Scientist: The target is a cystatin-A-like protein from Mytilus: MADIIIGGYEDEQRSDVEVQALVDNNPEMRTDVQRARHGIDPGHMTSLTYRRQIVAGTNFIVKVFTENNEYLLLFIFQSLPYTKEQPKLTSLRVTSAIETF

The starting binder is a nanobody, numbered sequentially rather than by an antibody scheme: QVQLQESGGGLVQAGGSLRLSCAASGSGFDIINMGWYRQAPGKQRELLASINFSDSPYYADSVKDRFTISRDNAKNTVYLQINSLKPEDTAVYYCNSLLFEGLFDIKQYWGQGTQVTVSS

Predicted complex (target, then binder):
Amino acid sequence: MADIIIGGYEDEQRSDVEVQALVDNNPEMRTDVQRARHGIDPGHMTSLTYRRQIVAGTNFIVKVFTENNEYLLLFIFQSLPYTKEQPKLTSLRVTSAIETF
Amino acid sequence: QVQLQESGGGLVQAGGSLRLSCAASGSGFDIINMGWYRQAPGKQRELLASINFSDSPYYADSVKDRFTISRDNAKNTVYLQINSLKPEDTAVYYCNSLLFEGLFDIKQYWGQGTQVTVSS
């Protein structure tokens, strides 16, 4: 059984199609990133790695690569399915290819 | 180490088509995305199209109606179909890839480029 710490994040993993969809399928995600980046449009964002934390919903930290050759950590909250809400950017941090998180 | 090898460029008449190919070779890597850029003389290199590991393509607005990107994951190869070519499409076309080289070591590689020349 995997070690799940209530309120703790799982270990960093390579991205997958489900995590890429968190970034791609919410049109507000790119706009929210642009706002947090003081107007710098990230363009298409390719997810590289992530961590997740099971809460009432799921918190994600997603490392992405932007069209500006920048690396960002996106903090995203995905609410429970019954709410029918889109995943929401809760904060953002600039990072690098090699920085672990 | 990884090498990206482009092929399929050449001289073509305006209105014609070409299919460019780019294969990644080497060992110890996993492709995250692959894409195509071009650079005309005196111009900056511009992104044309890319496709990521989830097969979700991206296209620049300038080419989205004429260019199609596709990927063969088993061959680590990306293709760019370029249709309705115009003289202003004349450029060197470069393949690019972002990949894992090791567990979490992220690297970016470029090909040497292939010339596309469109004559009127």
């Amino acid at each position: 059984m995997a070690d799940i710490i209530i309120g703790g994040y799982e270990d960093e993993q390579r991205s997958d199609v489900e995590v890429q969809a968190l970034v791609d399928n919410n049109p507000e995600m790119r706009t929210d990133v642009q706002r947090a980046r003081h107007g710098i449009d990230p363009g298409h964002m390719t997810s590289l790695t992530y961590r997740r934390q099971i809460v009432a919903g799921t918190n994600f930290i997603v490392k992405v690569f932007t069209e500006n050759n920048e690396y960002l950590l996106l903090f995203i909250f995905q609410s429970l399915p019954y709410t029918k809400e889109q995943p929401k950017l809760t904060s953002l941090r600039v990072t690098s290819a090699i920085e672990t998180f | 180490q990884v090498q990206l090898q482009e092929s399929g460029g050449g001289l073509v008449q305006a209105g014609g088509s070409l299919r460019l190919s780019c294969a990644a070779s080497g060992s110890g890597f996993d492709i995250i995305n692959m894409g195509w850029y071009r650079q005309a003389p005196g111009k900056q290199r511009e992104l044309l199209a890319s496709i990521n590991f989830s097969d979700s393509p991206y296209y620049a607005d300038s080419v989205k109606d004429r260019f199609t990107i596709s990927r063969d994951n088993a061959k680590n190869t990306v293709y760019l179909q370029i249709n309705s070519l115009k003289p202003e499409d004349t450029a060197v076309y470069y393949c690019n890839s972002l990949l894992f080289e090791g567990l979490f070591d992220i690297k970016q590689y470029w090909g040497q480029g292939t010339q596309v020349t469109v004559s009127s």

How does it sit?

Colleague: All structures and binding changes here are computed predictions, not observations. The binder's I32, L98 and I106 gather on the target's strand residue L48, with L98 also reaching F65. Target R14, in a loop, forms a salt bridge with binder D30, hydrogen-bonds to the backbone of G102 and L103, and lies against F100 and F104. Binder F53 rests on target S15, D16 and Q20, while L47 and Y58 meet target E67.

Scientist: Say what Y58R, in CDR2, does to the interaction with the target.

Colleague: Nothing notable; it is predicted to hold. Tyrosine lies against target H44 and E67. Arginine hydrogen-bonds to H44 but leaves E67 and nears the target's positive R30, so gains and costs may cancel. The start remains the working design.

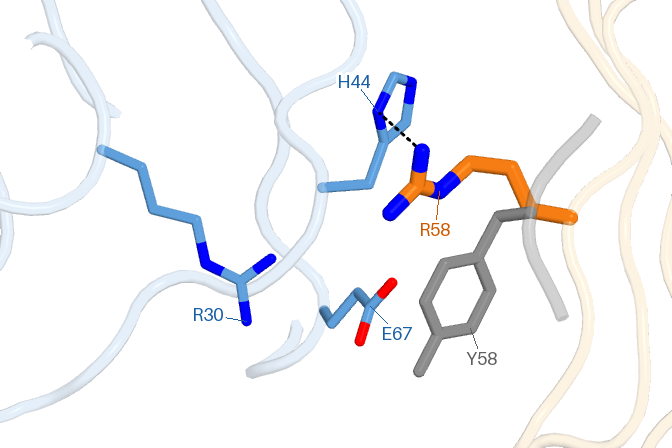
Y58R beside target R30, H44 and E67, with the old side chain gray, the new one orange and target residues blue. These views use one predicted model apiece and draw its polar contacts as dashes; the discussion ignores those that don't recur across predictions.

Scientist: If we make P57T, next door, do we lose affinity?

Colleague: No, predicted affinity is kept. Neither residue steadily touches the target. Binder N52 gains a hydrogen bond to target T46, while S54 and Y58 lose contact with V17 and H44 respectively. Proline stays.

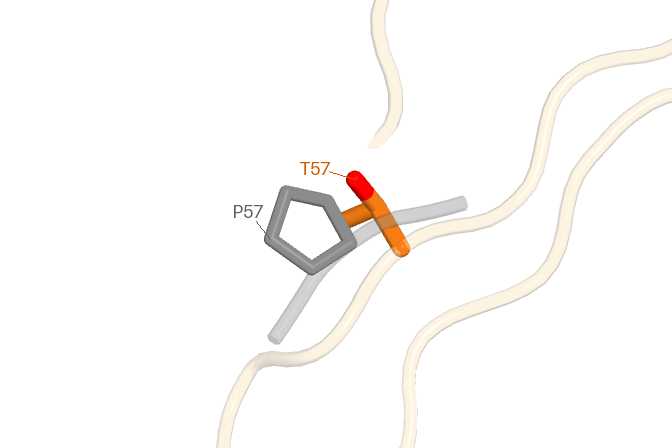
P57T, with no target residue near enough to draw.

Scientist: Rate F104S in CDR3: helps, hurts, or neutral?

Colleague: It hurts predicted binding. The ring covers target Q13, R14 and T49, whereas serine finds no lasting contact, probably being too small to span that surface. Binder F53 also slips off target Q20. We keep phenylalanine.

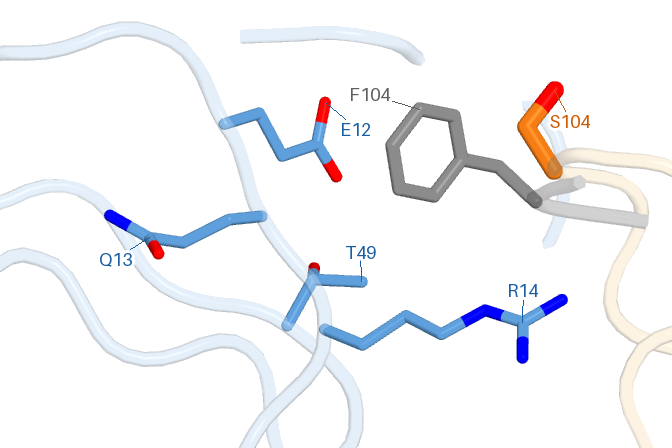
F104S with target E12, Q13, R14 and T49.

Scientist: Might the S54D variant be expected to bind more poorly?

Colleague: No, binding should be similar in the model. Both CDR2 residues touch V17 on the target's helix, which offers the new charge no partner, and binder F53 loses Q20. Serine stays.

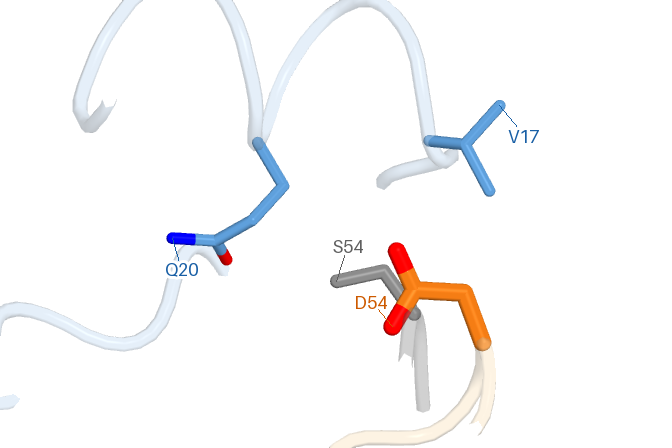
S54D with target V17 and Q20.

Scientist: Is L98I, in CDR3, neutral as far as binding goes?

Colleague: Yes, it is predicted to be neutral. Leucine touches target L48 and F65, isoleucine only F65. New hydrogen bonds from binder N52 to target T46 and binder S56 to target H44 may compensate. It isn't adopted.

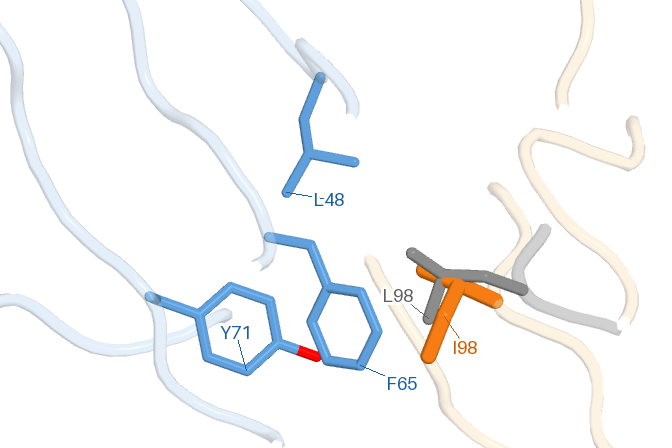
L98I with target L48, F65 and Y71.

Scientist: What does L103F do to the interaction?

Colleague: The modelled interaction holds. This CDR3 position binds target R14 through its backbone, which either residue supplies, so the side chain seems secondary. Leucine remains.

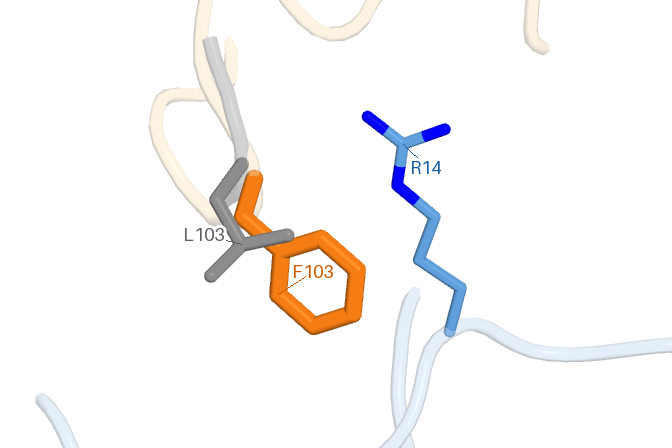
L103F with target R14.

Scientist: Do we lose affinity with I106Y, further along CDR3?

Colleague: Yes, predicted affinity falls sharply. Isoleucine sits against target L48, but the tyrosine variant cannot be placed reliably on the target. Its bulkier ring may not fit, though no dependable contacts exist to confirm that. We keep isoleucine.

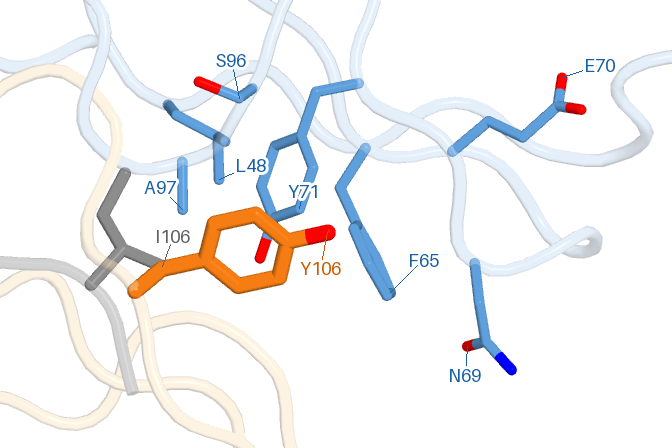
I106Y laid onto the earlier design's pose, with target L48, F65, N69, E70, Y71, S96 and A97.

Scientist: How would you rate M34T, in CDR1?

Colleague: It helps predicted binding and enters the working design. Neither residue has a steady target contact, so the effect is presumably indirect. Binder N52 and F53 settle on target T46, while D30 loses its packing on R14 and S54 leaves V17. The N52 hydrogen bond also appears in neutral steps, so it doesn't explain the gain alone.

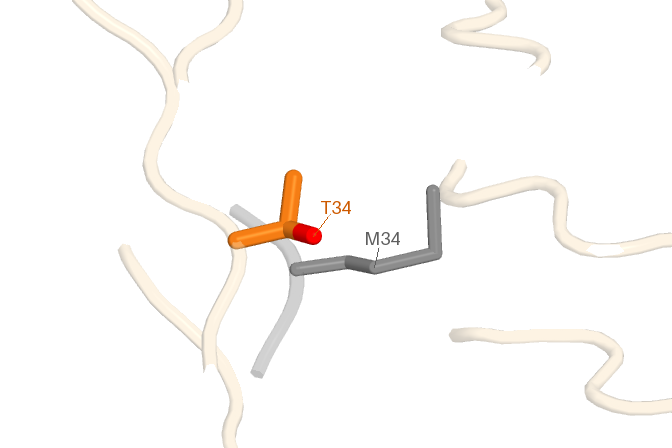
M34T, with no target residue close enough to show.

Scientist: Should we expect poorer binding from S54A?

Colleague: No, similar binding is expected. Binder S54 now touches target Q20, and alanine does likewise, suggesting the hydroxyl adds little. Binder F53 loses target V17. The working design is unchanged.

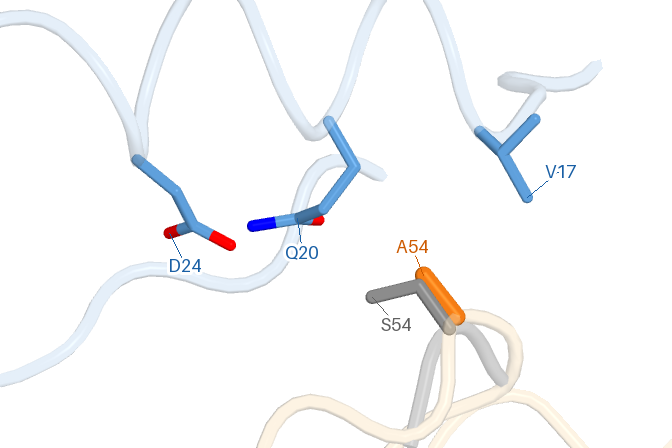
S54A with target V17, Q20 and D24.

Scientist: Is N33L, in CDR1, a neutral change?

Colleague: No, it is predicted to be beneficial. Asparagine only grazes target T46 and F65, while leucine nestles against both. A nonpolar side chain plausibly suits the threonine methyl and phenyl ring better than an amide does. Although binder L47 loses target E67, this replacement is carried forward.

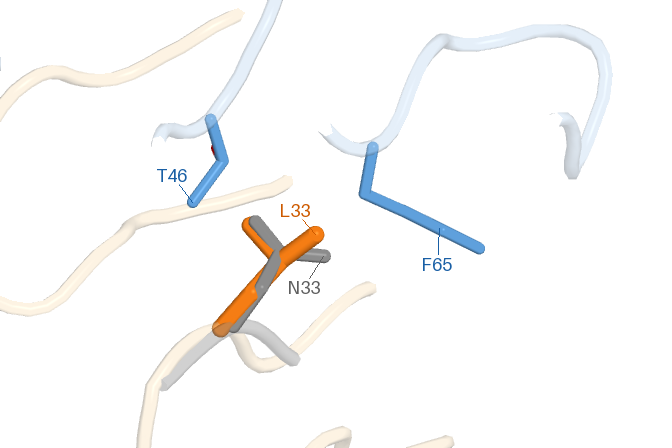
N33L with target T46 and F65.

Scientist: Say what I106F does to the interaction.

Colleague: It loosens the predicted interaction. Isoleucine now touches target L48 and A97, and so does phenylalanine, so the contacts don't explain the loss. Taken with the tyrosine result, it suggests that aromatic bulk fits poorly here. Isoleucine stays.

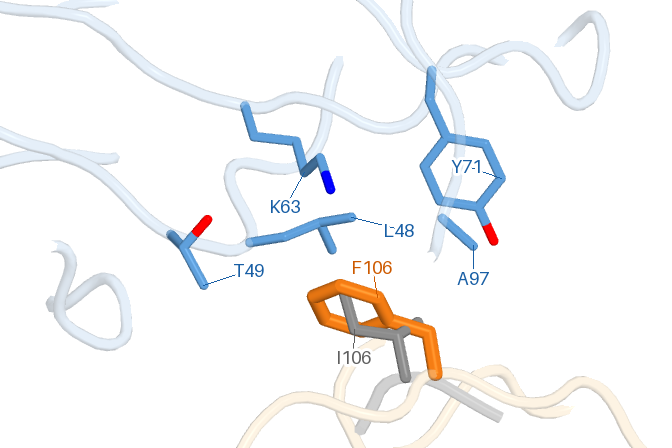
I106F with target L48, T49, K63, Y71 and A97.

Scientist: If we make I106P, does affinity drop?

Colleague: No, computed affinity is kept. Proline retains target L48 and A97 and adds Y71, while binder F100 reaches L48. A compact nonpolar residue seems acceptable, but the added contacts bring no clear gain, so it isn't adopted.

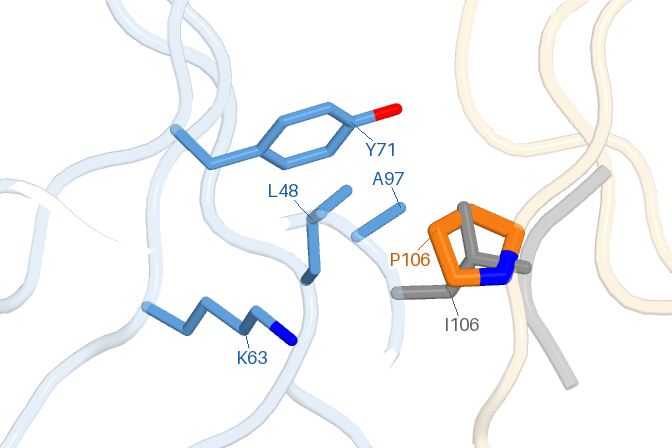
I106P with target L48, K63, Y71 and A97.

Scientist: Rate Y58R now, with T34 and L33 in place.

Colleague: It helps, by prediction, and joins the working design. Tyrosine here touches only target E67. Arginine lies against H44 and E67 and forms a salt bridge with E67, and binder L47 regains that glutamate too. Target R30 is still close, but the salt bridge, absent in the first step, probably outweighs the repulsion.

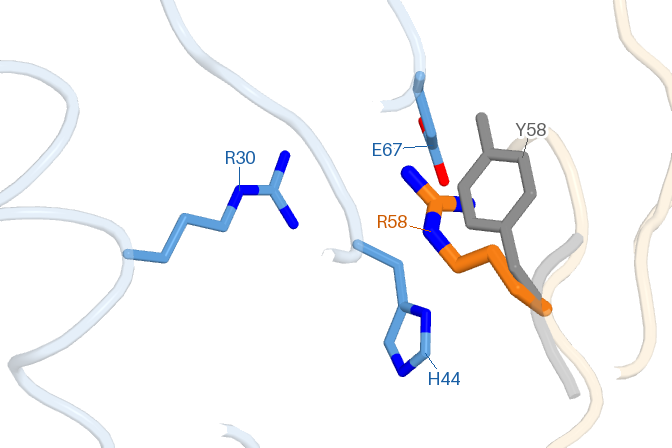
Y58R with target R30, H44 and E67.

Scientist: Might S54A bind more poorly in this background?

Colleague: No, the prediction is again similar. Serine brushes target V17 and Q20, and alanine settles on Q20. Binder F104 gains target T49 as I106 loses A97. Position 54 looks peripheral, and serine remains.

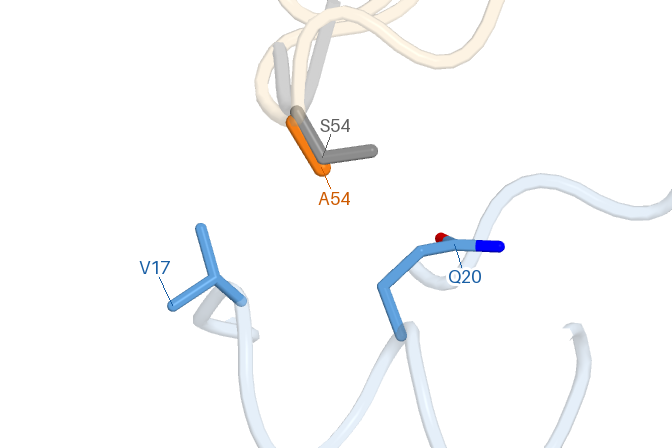
S54A with target V17 and Q20.

Scientist: Is I106P neutral alongside R58?

Colleague: Yes, neutral in the model. Proline again adds target Y71 to L48 and A97. Binder F100 gains L48 and F104 gains T49, but L98 loses L48, which looks like an even trade. We keep isoleucine.

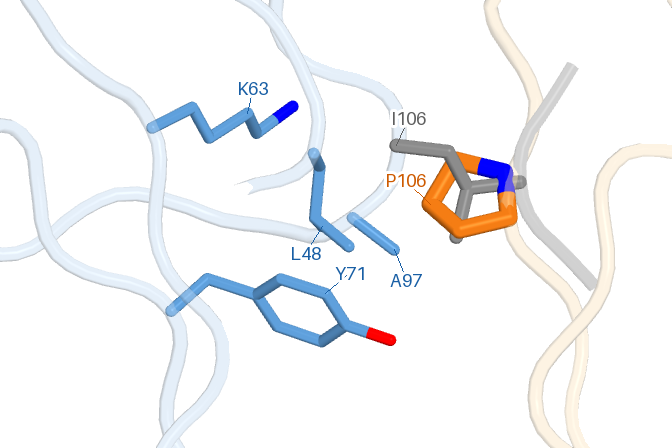
I106P with target L48, K63, Y71 and A97.

Scientist: What does L99V, in CDR3, do to the interaction?

Colleague: Nothing notable is predicted. Neither side chain maintains contact with the target, so shortening it probably costs the interface little. Leucine stays.

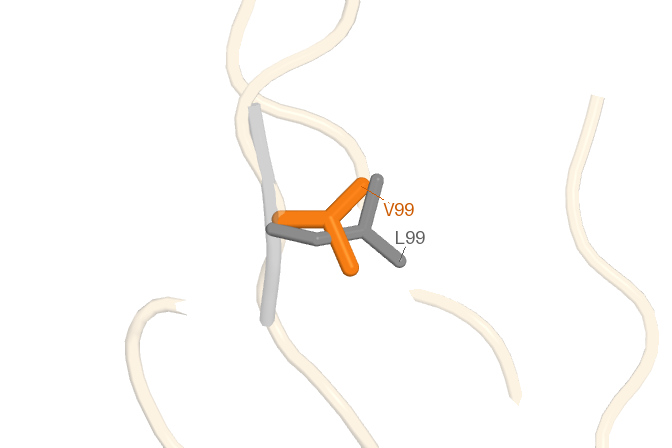
L99V, with no target residue within drawing range.

Scientist: Which design comes out best overall?

Colleague: The one carrying M34T, N33L and Y58R, which has a confidently modelled interface and is predicted to bind far better than the start: QVQLQESGGGLVQAGGSLRLSCAASGSGFDIILTGWYRQAPGKQRELLASINFSDSPRYADSVKDRFTISRDNAKNTVYLQINSLKPEDTAVYYCNSLLFEGLFDIKQYWGQGTQVTVSS

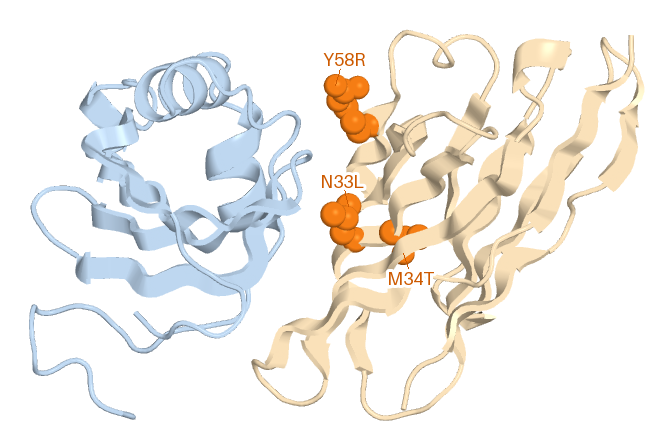
The final complex, with the target pale blue, the binder pale orange and side chains that differ from the start as orange spheres.

Scientist: So what does this target want from a binder?

Colleague: The predictions favor nonpolar cover for its strand residues: binder L33 on T46 and F65, with I32, L98 and a compact residue at 106 around L48. Binder N52 hydrogen-bonds to T46, and F53 spans from there to the helix. Target R14 is met by acidic D30, the backbone at 102 and 103, and the rings of F100 and F104. Threonine is favored over methionine at 34, apparently indirectly, and arginine at 58 when it can pair with target E67. Positions 54, 57, 99 and 103 tolerate the replacements tried. The predictions argue against aromatic rings at 106 and against shrinking F104 to serine.